# Designing a minibinder against a Tenacibaculum RES domain-containing protein

The target is a RES domain-containing protein from Tenacibaculum, or possibly one domain of it.

Target sequence: MITDFTLKKLSFEYVAYDTLLSGIHYNFNHPTKGAFTALMPDKYSKIEIDSVDLSVNLIFNDINDLKEWVAN

Starting minibinder: SSASPAERAEAKRTMAQLFATSPALNIVLQRNGGRDGKDLTEEELAAELKRLSPETKDRIAAYLGRHNPLYARDFDIVLQ

Predicted structure:
């Protein structure tokens, strides 16, 4: 399950809660892919990840898929 | 076919709030030569958003629309 706890174990860094987008913002520095921002919405077990220039968007609903992306 | 004065005022306020609070939006603004969104008036932000490249505007609109289609609409109103 994707939660604040599981994201922090994967080295996602909490930034802030966003009342307009209704979720928690994180930063993530991928070892090989570079810098990303992420948003974990309140209502859904998912994480939305964007590169810092917003050119890449990824959505993960499964913690195992997220772990695989972080490792590769 | 066009936004009312009240809708335009609200769109500017909403964009100012989003760019002041969202790290993703603020980073994109600053990477494109803008100032920190927290330091901008509503009108200053609108001016800076209008100067962004078409590609950057499209990326911001897509980001906002994935979270709330009304925010993408408000962004388009501000760009008018």
């Amino acid at each position: 399950m994707i939660t604040d706890f599981t994201l922090k174990k994967l080295s996602f860094e909490y930034v802030a809660y966003d009342t307009l987008l209704s979720g928690i913002h994180y930063n993530f520095n991928h070892p090989t892919k570079g810098a990303f921002t992420a948003l974990m919405p309140d209502k859904y077990s998912k994480i939305e990840i964007d590169s810092v220039d917003l050119s890449v968007n990824l959505i993960f609903n499964d913690i195992n898929d997220l772990k695989e992306w972080v490792a590769n | 076919s066009s936004a009312s004065p009240a809708e335009r005022a609200e769109a500017k306020r909403t964009m100012a709030q989003l760019f002041a609070t969202s790290p993703a939006l603020n980073i994109v603004l600053q990477r494109n030569g803008g100032r920190d969104g927290k330091d901008l008036t509503e009108e200053e932000l609108a001016a800076e958003l209008k100067r962004l490249s078409p590609e950057t505007k499209d990326r911001i609109a897509a980001y906002l629309g994935r979270h709330n289609p009304l925010y993408a609409r408000d962004f388009d109103i501000v760009l008018q």

All structures and binding effects here are model predictions, so experiments might show something different.

## R66L

What happens when leucine replaces the binder's R66? The variant ranks far worse than the starting design. In helix 4, R66 forms a salt bridge with target D50 and rests against target N57. With leucine, the model cannot place the binder reliably, perhaps because a short hydrocarbon offers the aspartate no partner. R66 stays.

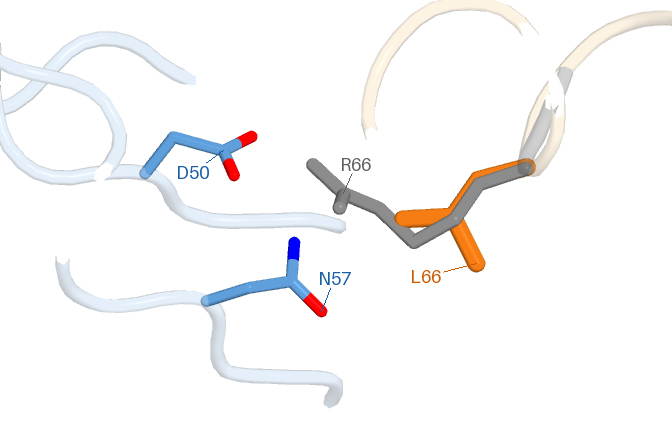
R66L near target D50 and N57, with the old side chain in gray, the new one in orange and target residues in blue. Dashes in these pictures mark polar contacts in a single prediction; a bond that most other predictions lack is treated as absent in the text.

## R66F

How does phenylalanine fare at the same position? It scores below the starting design, though the drop is smaller than with leucine. The ring gives up target D50 and N57 and leans on target E48 and I59, while binder T21 and P23 gain contacts. This packing may partly offset the lost salt bridge, but the mutation is dropped.

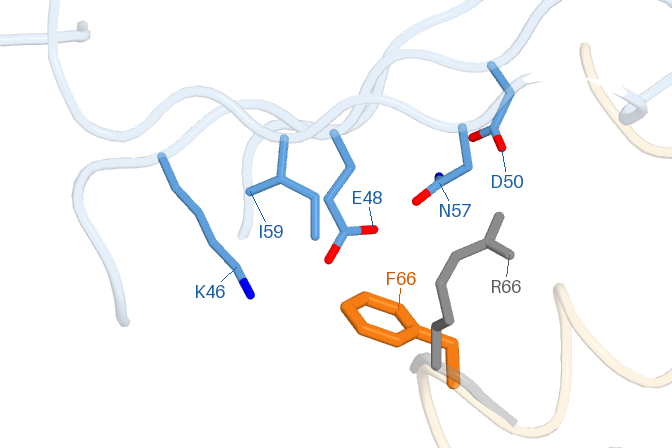
R66F with target K46, E48, D50, N57 and I59.

## I27V

What does I27V do in the binder's helix 2? The ranking is about the same. Isoleucine and valine both touch target V52, so the extra carbon of isoleucine seems to add little. The starting design remains the best so far.

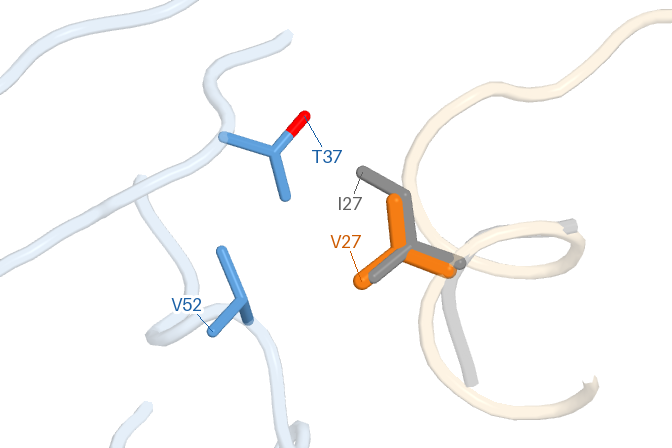
I27V beside target T37 and V52.

## Y63E

Can glutamate stand in for the binder's Y63? By the model, this variant is far less likely to bind, and it is discarded. The helix 4 tyrosine lies against target L21, D50 and L54, whereas glutamate yields no dependable placement of the binder. Removing a ring from the leucines and putting a negative charge near D50 could both contribute.

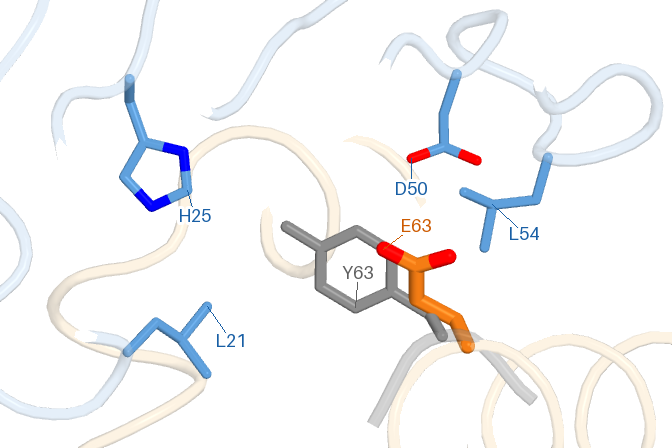
Y63E among target L21, H25, D50 and L54.

## Y71W

How does the binder respond to Y71W in helix 5? It scores about level with the starting design. Tryptophan keeps tyrosine's contacts with target L20 and L21 but loses its hydrogen bond to the L20 backbone. Binder L18 and Y63 also leave target L21, and binder H67 leaves target L39. The larger ring may compensate for these losses, but Y71 stays.

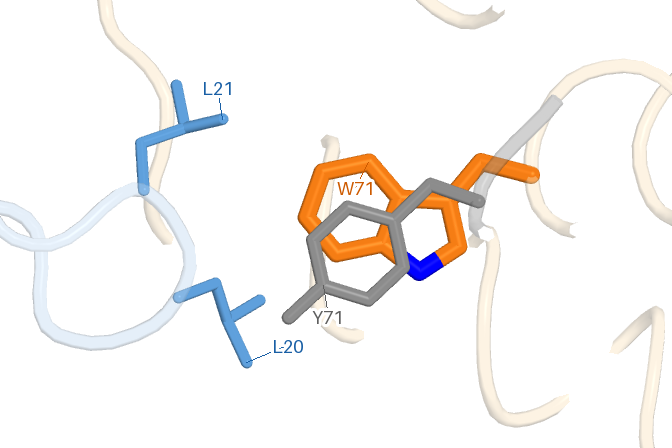
Y71W next to target L20 and L21.

## H67Q

What follows from H67Q in the binder's helix 4? The mutation is predicted to boost binding. Glutamine keeps histidine's contacts with target L21 and L39 and adds a hydrogen bond to target E48, probably because its flexible chain lets the amide reach the carboxylate.

Elsewhere, binder Q17, T21 and P23 gain contacts with target L20, D18 and T37, respectively, while binder V28 and Y63 lose some packing. The new bond may therefore be only part of the benefit. This variant becomes the best design so far.

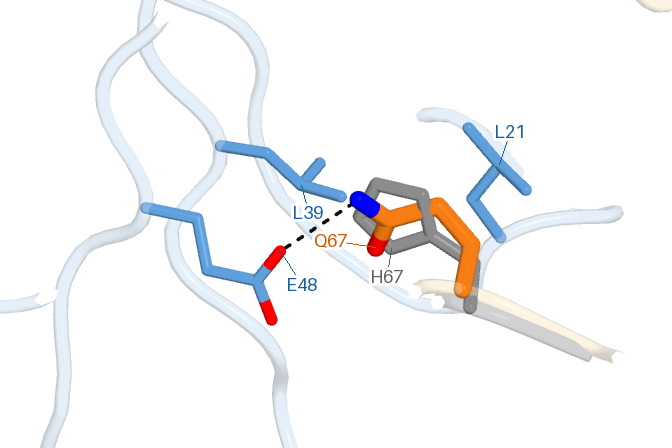
H67Q with target L21, L39 and E48.

## Q17E, A24Q and Y63W

How do Q17E, A24Q and Y63W work together? The variant ranks far worse than the best design so far, and none of them is kept. In the binder's helix 1, E17 touches target L20 as glutamine did. In helix 2, Q24 retains alanine's contact with target T37 and adds a hydrogen bond to target H25. W63 stays against target L54, reaches target L21 and turns tyrosine's packing with target D50 into a hydrogen bond.

Meanwhile, binder T21 loses target D18, and binder P23 loses target V15 and T37. The larger side chains may disturb the fit despite the added bonds, but no single mutation can be blamed.

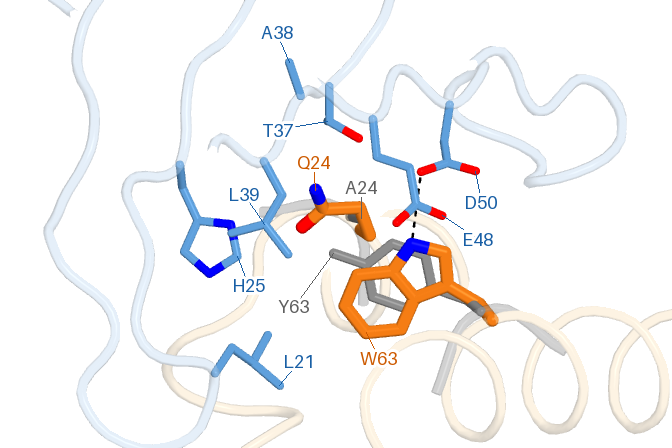
Y63W and A24Q with target L21, H25, T37, A38, L39, E48 and D50.

## R59Y

What if the binder's R59 becomes tyrosine? The variant scores far below the best design so far and is set aside. From helix 4, arginine forms a salt bridge with target D53, hydrogen-bonds to its backbone and lies along target L54 and S55. Tyrosine keeps L54 and hydrogen-bonds to target D50 instead, while binder A24, R31 and Y63 lose contacts. A neutral ring apparently cannot replace arginine's hold on this acidic loop.

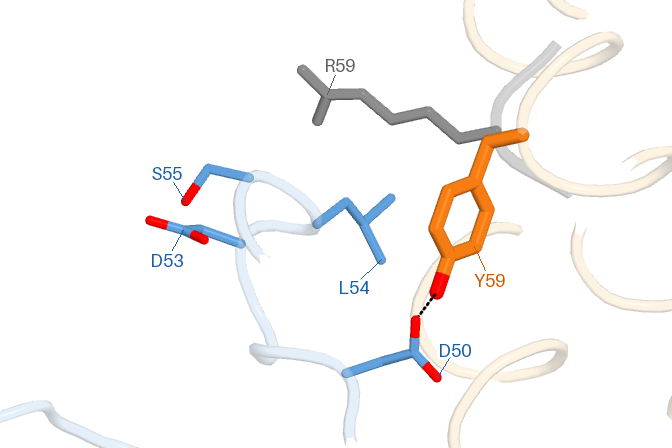
R59Y near target D50, D53, L54 and S55.

## Q17E, Q67Y and L70E

What is the effect of combining Q17E, Q67Y and L70E? Together they are predicted to diminish binding sharply, and the variant is dropped. The binder sits differently on the target. Its residue 17 loses target L20, and residue 70, previously without a lasting contact, just brushes target Y14. Binder Y67 abandons glutamine's partners, target L21, L39 and E48, to touch target L20 and form backbone hydrogen bonds with target T19. Tyrosine may not fit the old site, although its effect is not isolated here.

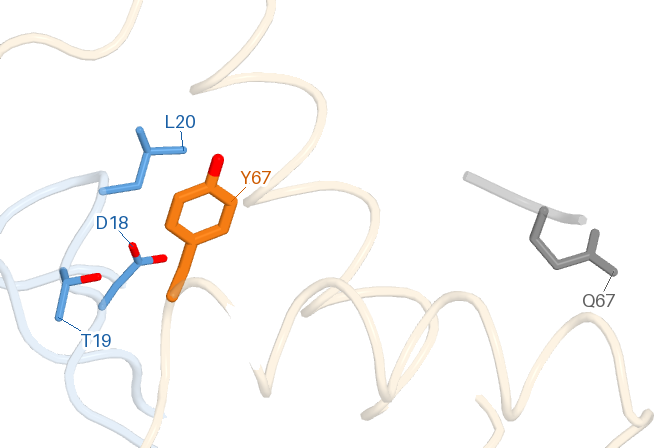
Q67Y with target D18, T19 and L20, with the old binder laid onto the new pose.

## A24K

How does lysine do in place of the binder's A24? It ranks far worse, so A24 stays. Alanine's methyl group sits against target T37, and with lysine the model finds no trustworthy arrangement of the complex. Space may be tight here, which would also fit the poor result of the variant containing A24Q.

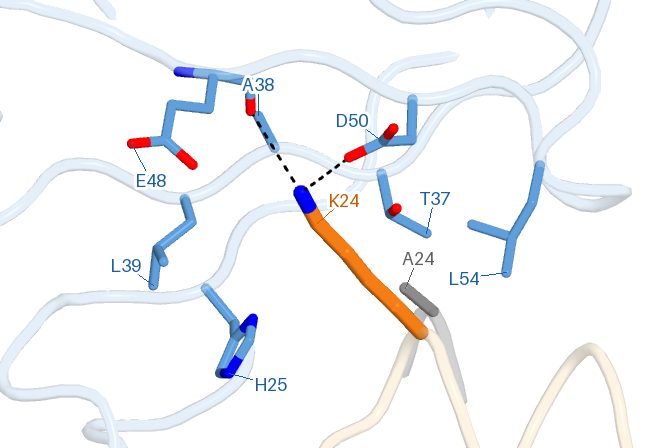
A24K with target H25, T37, A38, L39, E48, D50 and L54.

## I27K

And lysine in place of the binder's I27? This variant is more likely to bind, by the model, and becomes the best design so far. Lysine keeps isoleucine's contact with target V52 and also reaches target T37, while binder V28 regains target D53. No salt bridge appears. Since the shorter valine made little difference, the gain may come from reach: lysine's long hydrocarbon stem can supply packing of its own.

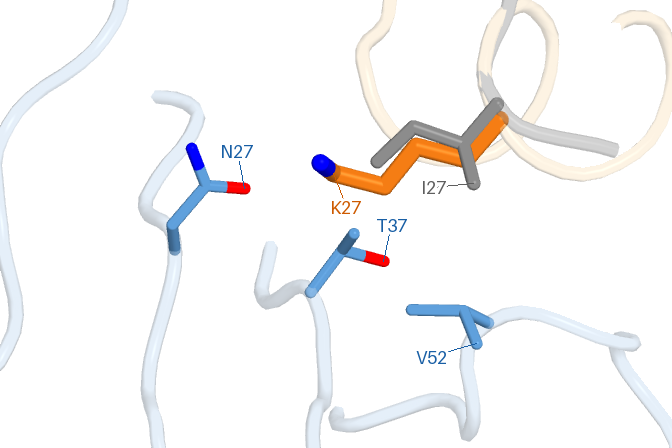
I27K beside target N27, T37 and V52.

## T41S

What comes of T41S in a binder loop? The ranking hardly moves. Neither threonine nor serine makes a lasting contact with the target, which probably explains why losing a methyl group matters little. The mutation is not carried forward.

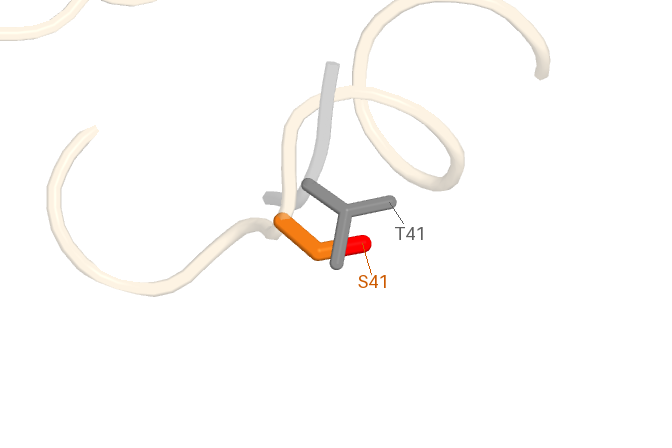
T41S, with no target residue close enough to be drawn.

## P23V

How does valine compare with the binder's P23? It scores far below the best design so far, and proline is retained. Both residues touch target V15, H25 and T37. Elsewhere, binder Y63 gains target L21 and binder T21 loses target D18, which hardly explains so large a drop. Proline's rigid ring may help set the shape of the start of helix 2.

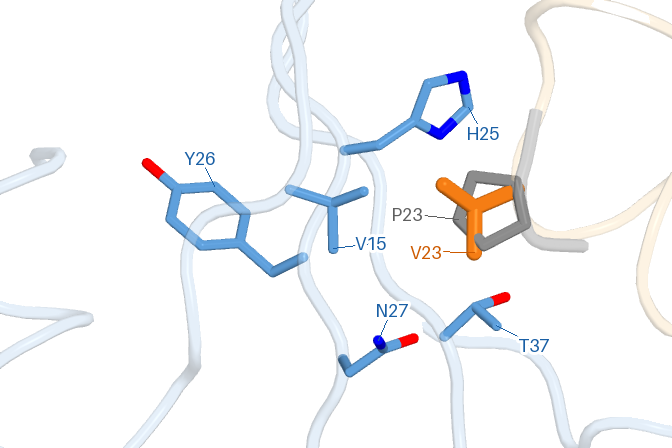
P23V with target V15, H25, Y26, N27 and T37.

## V28I

What does V28I change in the binder's helix 2? Predicted binding is essentially unchanged. Isoleucine meets target D53 and L54 just as valine does, so either branched hydrophobic side chain seems adequate. V28 stays.

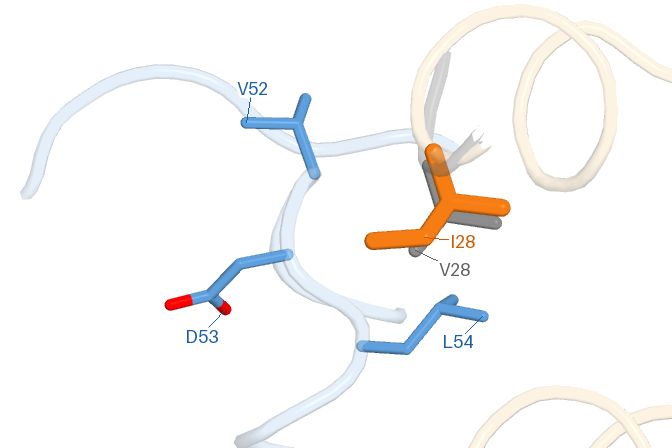
V28I against target V52, D53 and L54.

## S4T, S22A and L70E

Where do S4T, S22A and L70E leave the binder? It ranks about the same, and the set is not adopted. Its positions 4, in a loop, and 70, in helix 5, have no persistent target contact before or after. In the loop before helix 2, serine 22 grazes target D18 and H25, and alanine grazes these and target L21. The result suggests that L70E was not the main problem in the variant with Q17E and Q67Y.

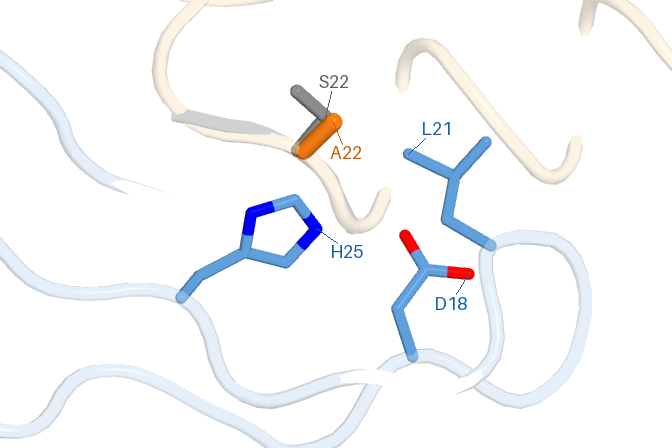
S22A near target D18, L21 and H25.

## R59E

What happens when the charge of the binder's R59 is reversed with glutamate? The variant is far less likely to bind, by the model, and is rejected. The salt bridge and backbone hydrogen bond to target D53 disappear, leaving only faint contact with target D53, L54 and S55. Binder V28 also loses D53. Like charges may repel, but tyrosine fared badly too, so the missing arginine interactions are the likely common cause.

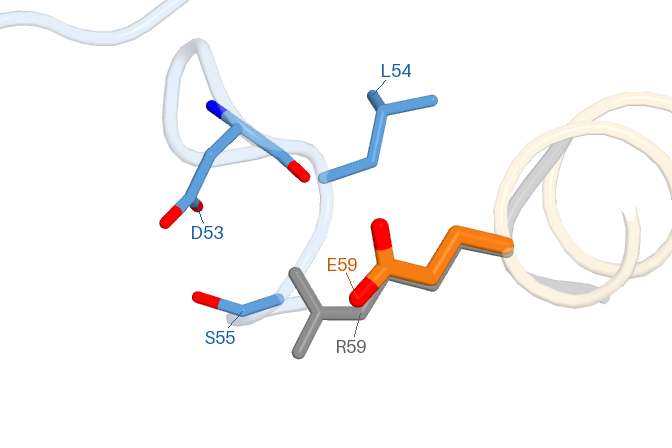
R59E with target D53, L54 and S55.

## I60Y

How does I60Y play out in the binder's helix 4? It ranks far worse, so I60 stays. Isoleucine only skims target L54, while tyrosine settles against it. However, binder T21 loses target D18 and binder P23 loses target T37. The bulky ring may shift the binder, gaining a local contact at the expense of the wider fit.

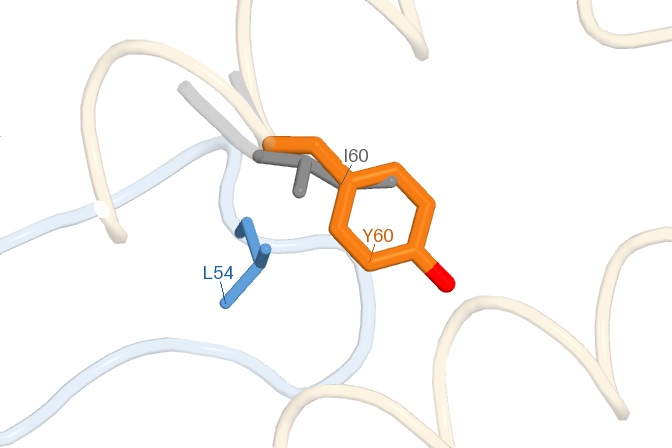
I60Y beside target L54.

## S22A, G37I and G65E

What do S22A, G37I and G65E do as a set? The variant scores above the best design so far and takes its place. Binder A22 now rests against target H25, which serine only grazed, while binder K27 loses target V52. Binder positions 37, in a loop, and 65, in helix 4, make no lasting target contact before or after.

Replacing glycines could stiffen the binder, particularly within a helix. Still, no mutation can take the credit alone, and S22A also appeared in a set that made no clear difference.

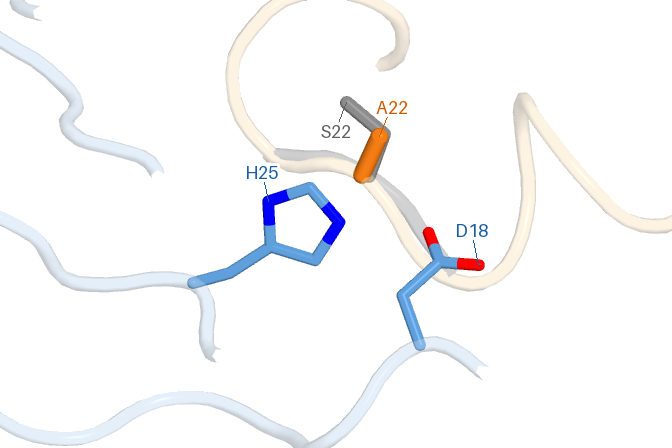
S22A with target D18 and H25.

## R66Q

Can glutamine take over from the binder's R66? The mutation is predicted to diminish binding greatly and is not kept. Arginine pairs with target D50 and touches target N57, but with glutamine the binder's position becomes uncertain. Polarity alone seems insufficient: like leucine and phenylalanine, glutamine lacks the positive charge needed for the salt bridge.

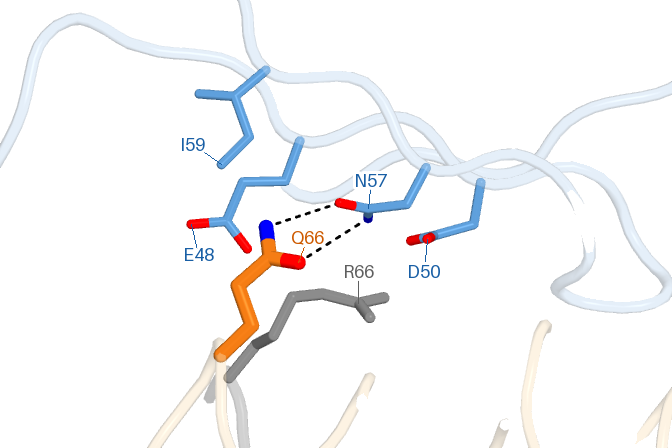
R66Q near target E48, D50, N57 and I59.

## The resulting design

The best design overall carries S22A, I27K, G37I, G65E and H67Q. It ranks far better than the starting design, and the model is confident in its interface.

Final sequence: SSASPAERAEAKRTMAQLFATAPALNKVLQRNGGRDIKDLTEEELAAELKRLSPETKDRIAAYLERQNPLYARDFDIVLQ

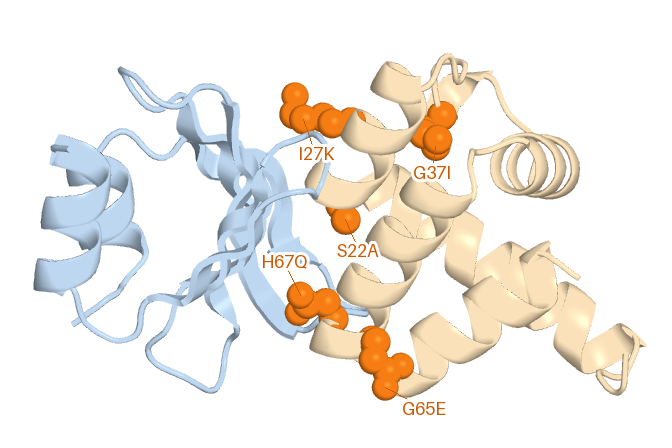
The whole final complex, with the target in pale blue, the binder in pale orange and side chains that differ from the start as orange spheres.

## What this target wants from a binder

The predictions favor a helix 4 that answers the target's acidic residues. Binder R59 pairs with target D53, binder R66 pairs with target D50, and every replacement tried for either arginine ranks worse. At binder position 67, glutamine is preferred to histidine and hydrogen-bonds to target E48.

They also favor hydrophobic cover for the target's loop leucines. Binder L18 and Y71 meet target L20 and L21, and binder V28 and Y63 meet target L54. Tryptophan at 71 and isoleucine at 28 are tolerated.

On the target's strands around V15, H25 and T37, the predictions favor proline at binder position 23, a small residue at 24 and the long side chain of lysine at 27. The model argues against acidic residues at binder positions 59 and 63, and against added bulk at 24 or 60. New hydrogen bonds or packing do not reliably help when established contacts are lost along the way.